The target is a bacterial DUF6883 domain-containing protein.

Target sequence: MILPRSAEAVIDLTKLCDYCLNSEHPRGKHKARVFESSIGMTADHAEELSALILDGIRLGECYAGVEDMYGIRYFVDFTLHFREAAAEIRTAWIVRKSEGFPRLTTCYLK

Starting nanobody (VHH), numbered sequentially along the chain: QVQLQESGGGLVQAGGSLRLSCAASGRISSIYSMGWFRQAPGKEREFVATVRLFGDPPVYADFVKGRFTLSRDNAKNMVYLQMNSLKPEDTAVYYCGASREAAIRITVEVVDYWGQGTQVTVSS

A model of the two together, with the target as the first chain:
């Protein structure tokens, strides 16, 4: 399936630069280190990563996750191309009941 | 805080052109998307054209049909809307909107900062 309202998906850049790509984050550092070791991507590339994610989810395979009191969660996986490298990325999303559009919760290389 | 100031509105005959400008000032390093919205009397504010400030190209509402072009000057923190082939139906207050979220298309509910609006009136 395709992520519902994928064209209206939003990314808070601080989620990328302060968590997903932050090699000093207490819980996110291992994910961040895989981005750097696998494709050379660091926190300085948060804007580029956001653009690649927003473009990639338009065609990426979407999996429905868990519905709870906050909304419906989804995963979208796709091949992320950065410079001369490529890797499979998982992106996690929530469609909150109060909002109706996808909001990025996390991402990591598989 | 970010401040947005629109200019370039006015009265024009059908088929005419206008160029809207939006200047952003303040804590602009936190803005990742900007665009244009419009609100006709008695109607809800609607998306016209938006762009990621670090990604191209702009996206447009279906009613634009190639008549409007969004452009930007990141060095001056400006976005523009070139409006050609204007119709009476385009009459509205046009608002500049900016968001701290990165998105291909920003919706009204995602906009964090609004300008005061500029009136565009298209006479038949």
């Amino acid at each position: 399936m395709i992520l519902p309202r994928s064209a209206e998906a939003v990314i808070d850049l601080t989620k990328l630069c302060d968590y997903c790509l932050n090699s000093e984050h207490p819980r996110g550092k291992h994910k961040a280190r895989v981005f750097e070791s696998s494709i050379g991507m660091t926190a300085d590339h948060a804007e580029e990563l956001s653009a690649l994610i927003l473009d990639g989810i338009r065609l990426g395979e979407c999996y429905a996750g868990v519905e709870d009191m906050y909304g419906i969660r989804y995963f979208v996986d796709f091949t992320l191309h950065f410079r001369e490298a490529a890797a499979e990325i998982r992106t996690a999303w929530i469609v909150r009941k109060s909002e109706g559009f996808p909001r990025l919760t996390t991402c990591y290389l598989k | 805080q970010v401040q947005l100031q629109e200019s370039g509105g006015g009265l024009v005959q059908a088929g005419g052109s206008l160029r809207l400008s939006c200047a952003a000032s303040g804590r602009i390093s936190s803005i990742y998307s900007m665009g244009w919205f419009r609100q006709a009397p008695g109607k809800e504010r609607e998306f016209v054209a938006t762009v990621r400030l670090f990604g191209d190209p702009p996206v447009y509402a279906d009613f634009v049909k190639g008549r409007f072009t969004l452009s930007r000057d990141n060095a001056k923190n400006m976005v523009y809307l070139q409006m050609n082939s204007l119709k009476p139906e385009d009459t509205a207050v046009y608002y500049c909107g900016a968001s701290r979220e990165a998105a291909i298309r920003i919706t009204v509910e995602v906009v964090d900062y609004w300008g005061q609006g500029t009136q565009v009136t298209v006479s038949s």

All structures and outcomes here come from computation, and none has been measured in an experiment.

## Candidate 1: E109Q

The first swap replaces Glu109 in the nanobody's CDR3 with glutamine. The starting design has no reliable modelled pose, so the glutamate's contacts are unknown.

The calculation favors the swap, and this becomes the working design. Gln109 hydrogen-bonds to the backbone of target Ser98 and rests against target Phe101. A neutral amide that can donate a hydrogen bond probably suits this loop better than an acid, especially with the target's Glu99 nearby.

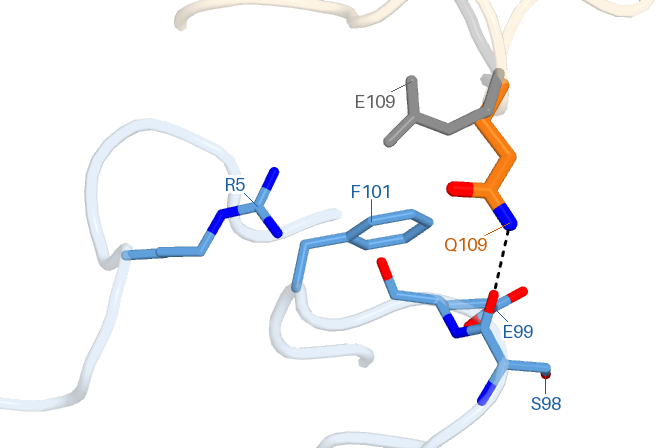
E109Q near target Ser98, Glu99 and Phe101, with the old side chain in gray, the new one in orange and target residues in blue. The close-ups each come from a single predicted structure, whose polar contacts are dashed; some don't hold up in repeat predictions, and the text doesn't count them.

## Candidate 2: R105F

Arg105, also in CDR3, makes a backbone-to-backbone hydrogen bond with target Ala7 and lies against target Glu8. Here it becomes phenylalanine.

The swap is strongly disfavored by the calculation. No dependable pose emerges, so the cause is uncertain, but a rigid, uncharged ring may be a poor neighbor for the acidic Glu8.

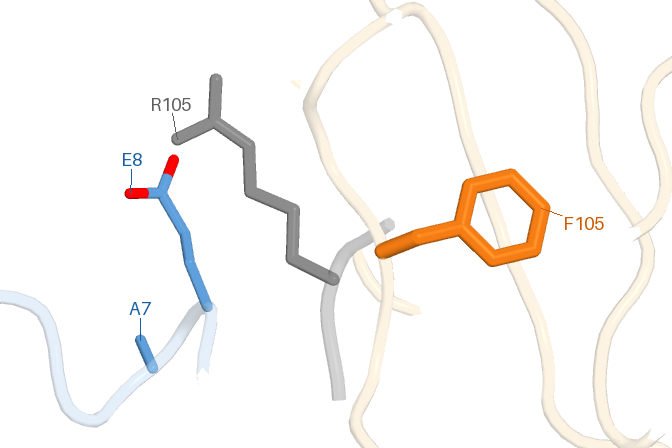
R105F laid onto the earlier design's pose, with target Ala7 and Glu8.

## Candidate 3: R105Y

Tyrosine takes the place of the same arginine beside target Ala7 and Glu8, offering a ring with a polar hydroxyl.

Binding is predicted to weaken sharply, and again the nanobody cannot be placed with confidence. The hydroxyl seems to be no substitute for arginine's charge and flexibility.

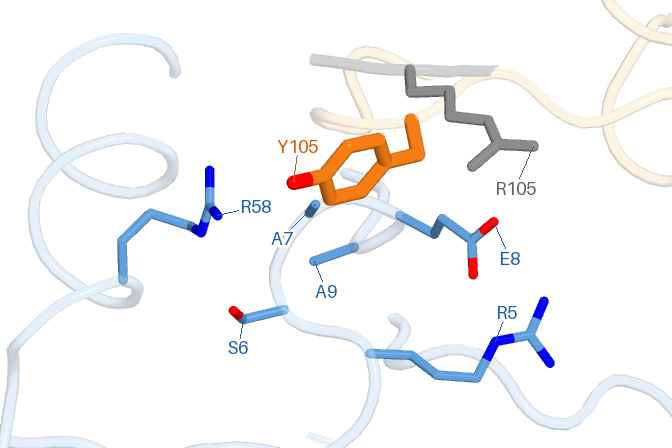
R105Y superimposed on the earlier design's pose, near target Ala7, Glu8 and Arg58.

## Candidate 4: R52K

In CDR2, Arg52 forms a salt bridge with Asp55 on a target helix and leans on the neighboring Ala51 and Leu54. Lysine keeps the positive charge on a shorter side chain.

The calculation disfavors it. Lys52 only grazes Ala51 and Leu54, the salt bridge is gone, and binder Ile104 loses contact with target Arg58. Charge alone appears insufficient without arginine's reach and broad guanidinium group.

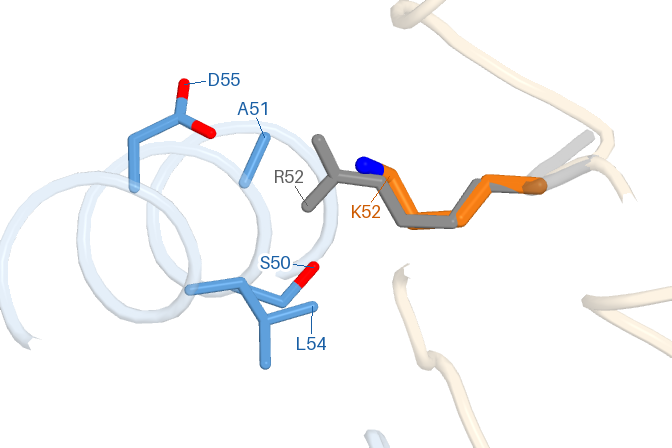
R52K beside target Ala51, Leu54 and Asp55.

## Candidate 5: R52H

Next, histidine replaces Arg52, the partner of target Asp55.

This is predicted to weaken binding greatly, and it leaves no trustworthy pose to inspect. Histidine is short and mostly neutral, so it probably cannot maintain the salt bridge.

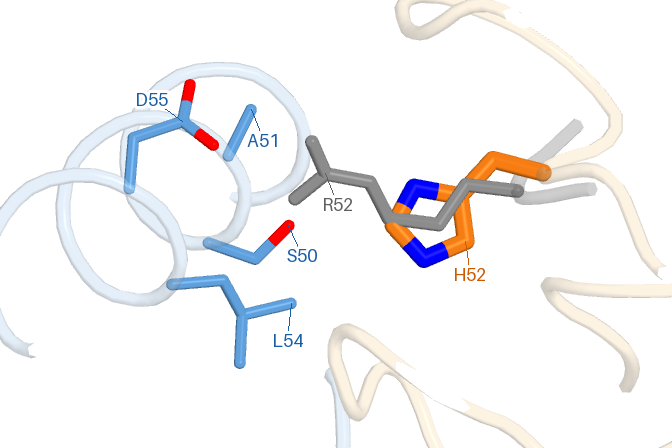
R52H laid onto the earlier design's pose, with target Ala51, Leu54 and Asp55.

## Candidate 6: I104P

Ile104 in CDR3 nestles against target Leu54 and Arg58. The swap puts proline there.

The calculation heavily disfavors the change, and the pose becomes uncertain. Proline restricts the backbone and has little reach, so it may both distort the loop and give up contact with the helix.

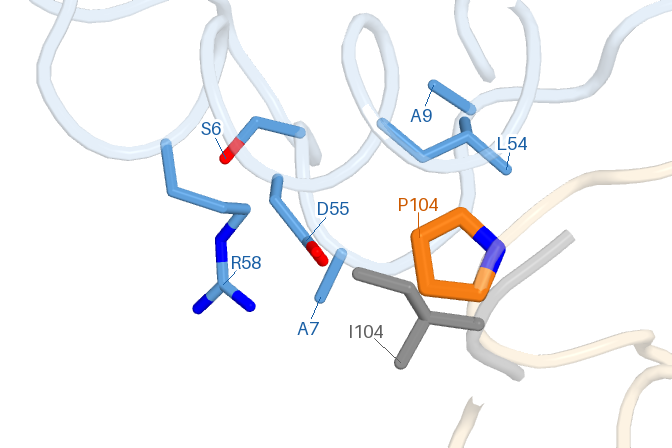
I104P superimposed on the earlier design's pose, near target Ala7, Leu54 and Arg58.

## Candidate 7: D56R

The nanobody's Asp56, in CDR2, sits close to the target's Asp55, putting two negative charges together. Arginine reverses the charge on the binder's side.

Binding is predicted to strengthen, and the swap joins E109Q in the working design. Arg56 makes a salt bridge with Asp55 and touches target Ala51, while binder Arg52 gives up its contacts with Ala51 and Leu54. Turning a repulsion into an attraction is the likely source of the gain.

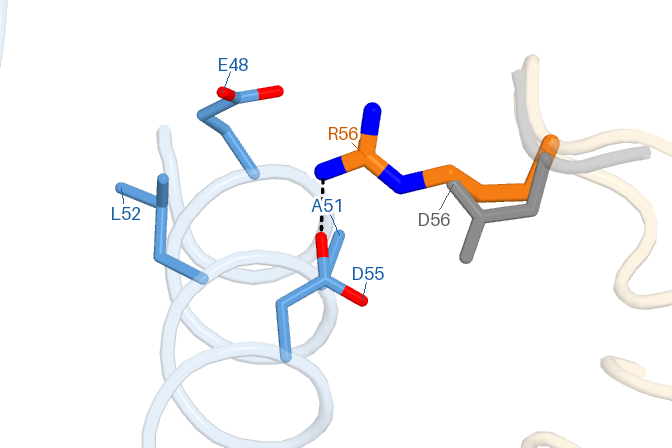
D56R with target Glu48, Ala51 and Asp55.

## Candidate 8: A102M

Ala102 in CDR3 holds target Ile11 through a hydrogen bond between their backbones. Methionine adds a long, flexible, hydrophobic side chain.

The swap is disfavored by the calculation. Met102 keeps the hydrogen bond and also reaches target Leu13 and Ser50, so the contacts do not explain the setback. Space may simply be tight where the two backbones meet.

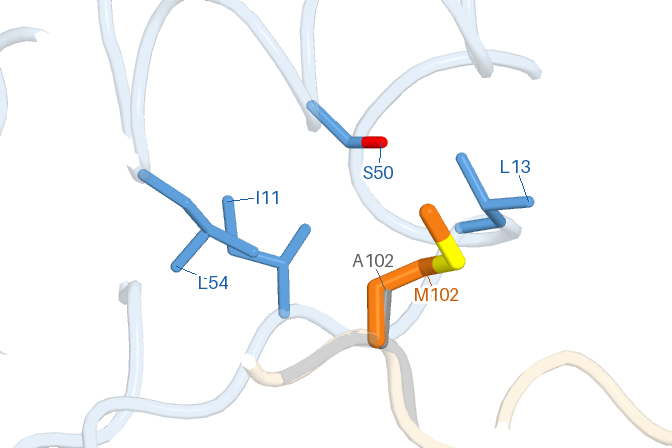
A102M among target Ile11, Leu13, Ser50 and Leu54.

## Candidate 9: A103W

The next binder residue, Ala103, lies against target Val10. It becomes tryptophan, the largest side chain.

A steep loss of binding is predicted, with no convincing pose. The indole ring may be hard to accommodate where CDR3 runs so close to the target.

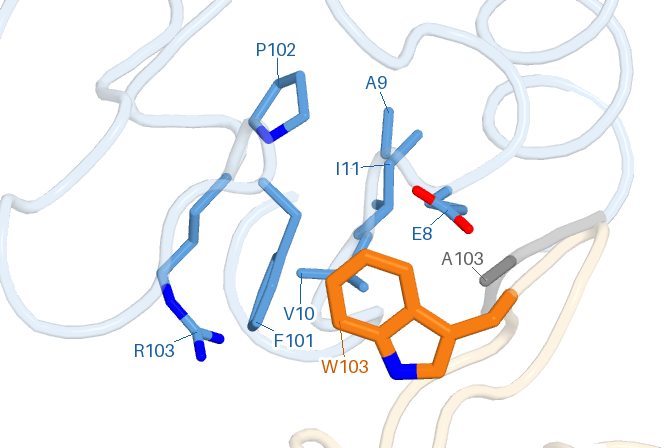
A103W laid onto the earlier design's pose, near target Glu8, Val10 and Phe101.

## Candidate 10: I104Y

Binder Ile104, still in contact with target Leu54 and Arg58, now becomes tyrosine.

The calculation strongly favors this candidate, so the working design becomes D56R+I104Y+E109Q. Tyr104 keeps the contact with Arg58 and meets target Ala7 in place of Leu54. Elsewhere, binder Leu53 settles against target Glu47, and Gln109 moves its hydrogen bond from the backbone of target Ser98 to that of Glu99. Aromatic rings pair well with arginine, and this one may help seat the whole nanobody better.

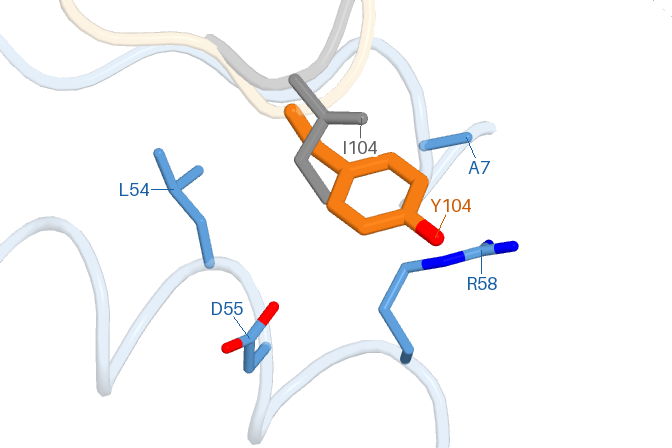
I104Y with target Ala7, Leu54 and Arg58.

## Candidate 11: Y104L

Leucine replaces the newly installed Tyr104 between target Ala7 and Arg58, testing an aliphatic side chain at that spot.

Predicted binding weakens substantially. Leu104 touches both residues and target Leu54 too, but binder Leu53 leaves target Glu47 and Gln109 loses its bond to target Glu99. With isoleucine, proline and leucine all trailing tyrosine, the ring or its hydroxyl seems to matter more than hydrophobic contact alone.

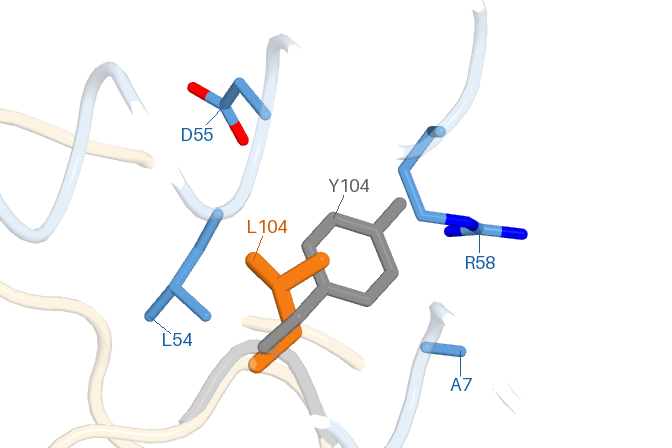
Y104L with target Ala7, Leu54 and Arg58.

## Candidate 12: A102Y

Tyrosine goes in for binder Ala102, whose contact is the backbone hydrogen bond to target Ile11.

It is strongly disfavored by the calculation. The bond survives, and the ring touches target Ile11, Leu13, Ser50, Ala51 and Leu54. But CDR2 shifts: Arg52 loses its salt bridge to target Asp55, Leu53 leaves target Glu47, and Phe54 slides from target Glu48 to Glu47. As with methionine, added bulk seems unwelcome, and here it may push CDR2 out of place.

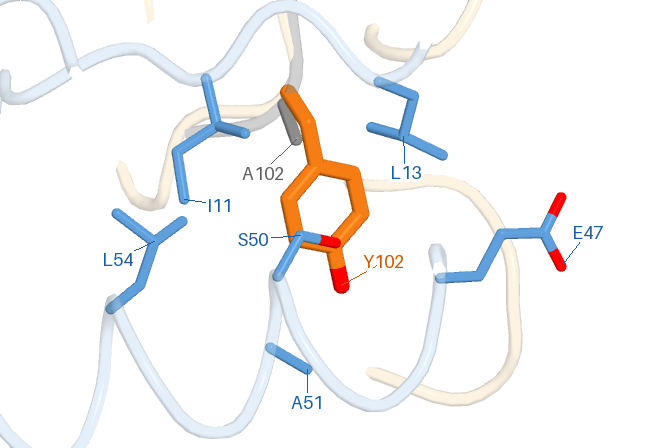
A102Y among target Ile11, Leu13, Ser50, Ala51 and Leu54.

## Candidate 13: R56G

Binder Arg56 touches target Ala51 and forms a salt bridge with Asp55. Glycine removes the side chain altogether.

The swap is predicted to weaken binding a great deal. Gly56 makes no lasting contact, and binder Leu53 and Phe54 shift as they did with A102Y. This suggests that arginine contributes an attraction of its own, beyond relieving the original aspartate's repulsion, though glycine may also loosen the loop.

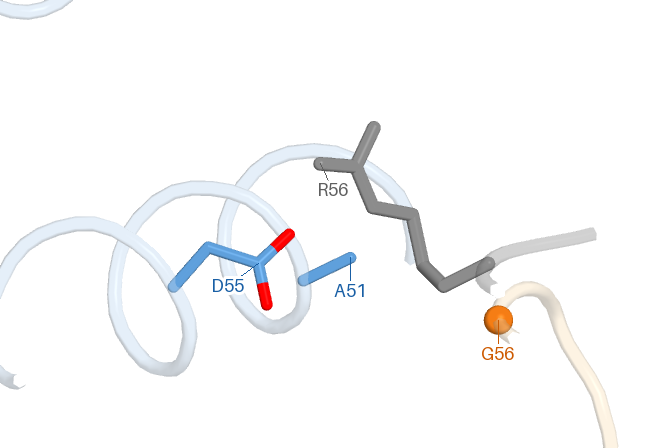
R56G beside target Ala51 and Asp55.

## Candidate 14: R105G

In the current working design, Arg105 bonds to the backbone of target Ala7, lies against that residue and forms a salt bridge with Glu8. It too is swapped for glycine.

The calculation disfavors this by a wide margin. Gly105 retains only the backbone hydrogen bond, and a new contact between binder Tyr104 and target Leu54 does not compensate. The arginine side chain appears to be an anchor in its own right.

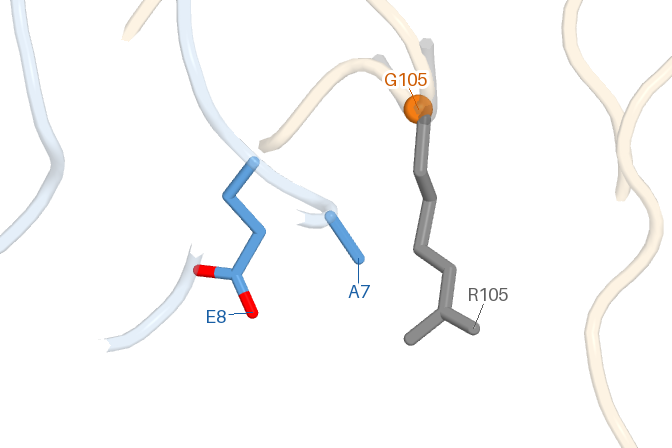
R105G with target Ala7 and Glu8.

## Candidate 15: A103W

Tryptophan at binder position 103 returns, now alongside Arg56 and Tyr104. In this setting, Ala103 only brushes target Ala9, Val10 and Leu54.

Weaker binding is predicted, though this time there is a pose to examine. Trp103 contacts target Glu8, Val10 and Phe101, and binder Tyr104 gains a backbone hydrogen bond with target Ala9. However, binder Thr107 loses Glu8, and Gln109 loses both Glu99 and Phe101. The ring seems to win its contacts by displacing the later part of CDR3.

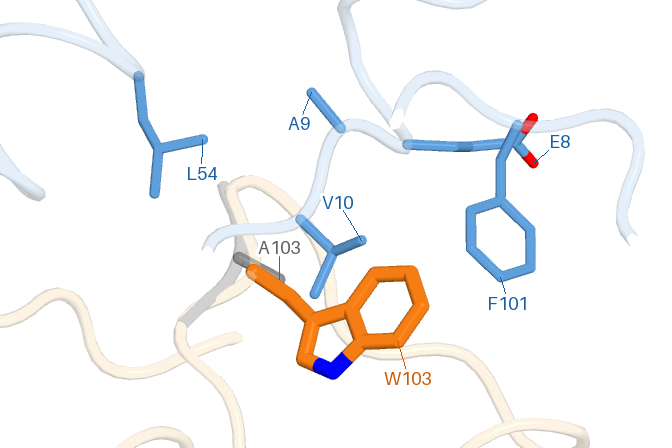
A103W among target Glu8, Val10 and Phe101.

## Candidate 16: V110I

Val110 in CDR3 sits on a hydrophobic patch formed by target Val10 and Phe101. Isoleucine lengthens it by one carbon.

The calculation finds essentially no difference, and the working design keeps valine. Ile110 touches the same two residues, while binder Tyr32 picks up a contact with target Glu47. Either branched side chain seems to cover the patch adequately.

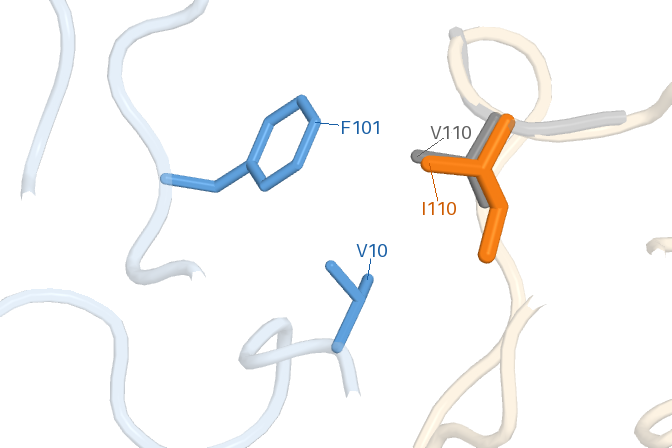
V110I against target Val10 and Phe101.

## Candidate 17: R52Q

Binder Arg52 now contributes just its salt bridge to target Asp55, a partner it shares with Arg56. Glutamine is polar but uncharged.

The swap is heavily disfavored by the calculation. Gln52 merely skims target Ala51 and Leu54, and binder Leu53 and Phe54 slip from their places on target Glu47 and Glu48. Together with the lysine and histidine results, this suggests that the position needs both arginine's length and its charge, even with Arg56 present.

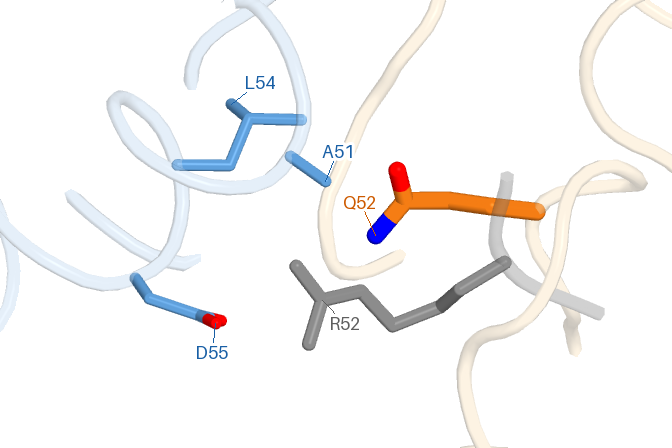
R52Q beside target Ala51, Leu54 and Asp55.

## Candidate 18: R105Y

Tyrosine is tried again at binder position 105, where arginine now contacts target Ala7 and makes a salt bridge with Glu8.

It is predicted to weaken binding. Tyr105 keeps the backbone hydrogen bond and touches both residues, but it cannot form the salt bridge. Every replacement tried here lacks a positive charge, which is the simplest explanation for their shared decline.

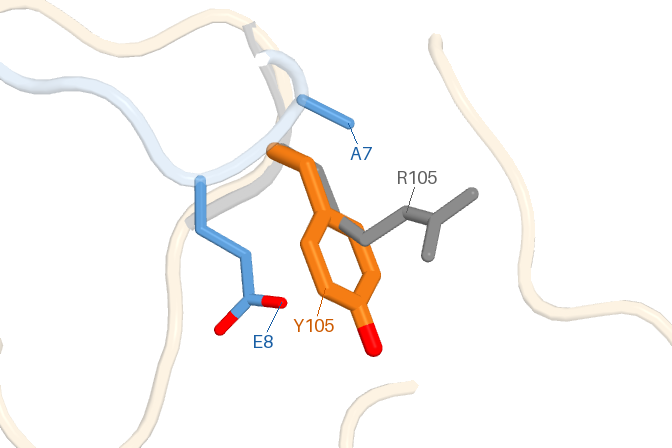
R105Y with target Ala7 and Glu8.

## The final design

The best design overall is D56R+I104Y+E109Q. The calculation favors it strongly over the starting nanobody, and its modelled interface is a confident one.

Final sequence: QVQLQESGGGLVQAGGSLRLSCAASGRISSIYSMGWFRQAPGKEREFVATVRLFGRPPVYADFVKGRFTLSRDNAKNMVYLQMNSLKPEDTAVYYCGASREAAYRITVQVVDYWGQGTQVTVSS

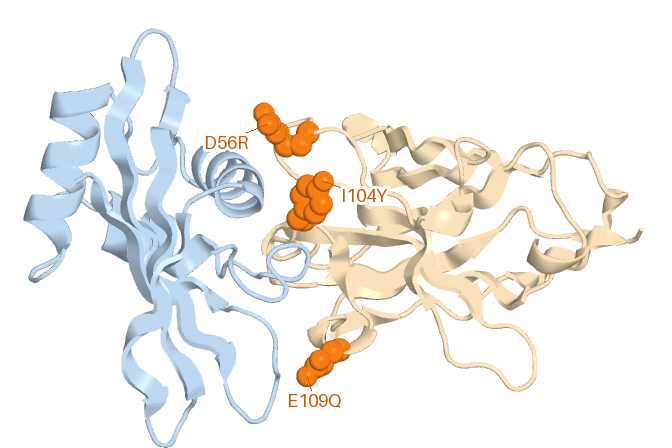
The whole final complex, with the target in pale blue, the binder in pale orange and the side chains that differ from the start as orange spheres.

## What this target wants

The predictions favor arginines facing the target's acidic residues: Arg52 and Arg56 in CDR2 against Asp55, and Arg105 in CDR3 against Glu8. They also favor a CDR3 that runs close to the target's backbone, with hydrogen bonds from Ala102 to target Ile11 and from Arg105 to target Ala7. Small side chains do best at binder positions 102 and 103, and tyrosine at 104, between target Ala7 and Arg58. Near target Phe101, glutamine is preferred to glutamate at binder position 109, while either valine or isoleucine serves at 110.

Other modelled contacts were never tested by a swap. Binder Tyr32 meets target Leu13, binder Leu53 and Phe54 meet target Glu47 and Glu48, and binder Thr107 meets target Glu8. Binder Glu101 forms a salt bridge with target Arg103, although it also sits near the like-charged Asp12.

The predictions argue against an acid at binder position 56 or 109, replacing any of the three arginines, adding bulk at 102 or 103, and trading Tyr104 for an aliphatic residue. Extra contacts are no guarantee of stronger predicted binding, particularly when they cost a salt bridge or hydrogen bond elsewhere.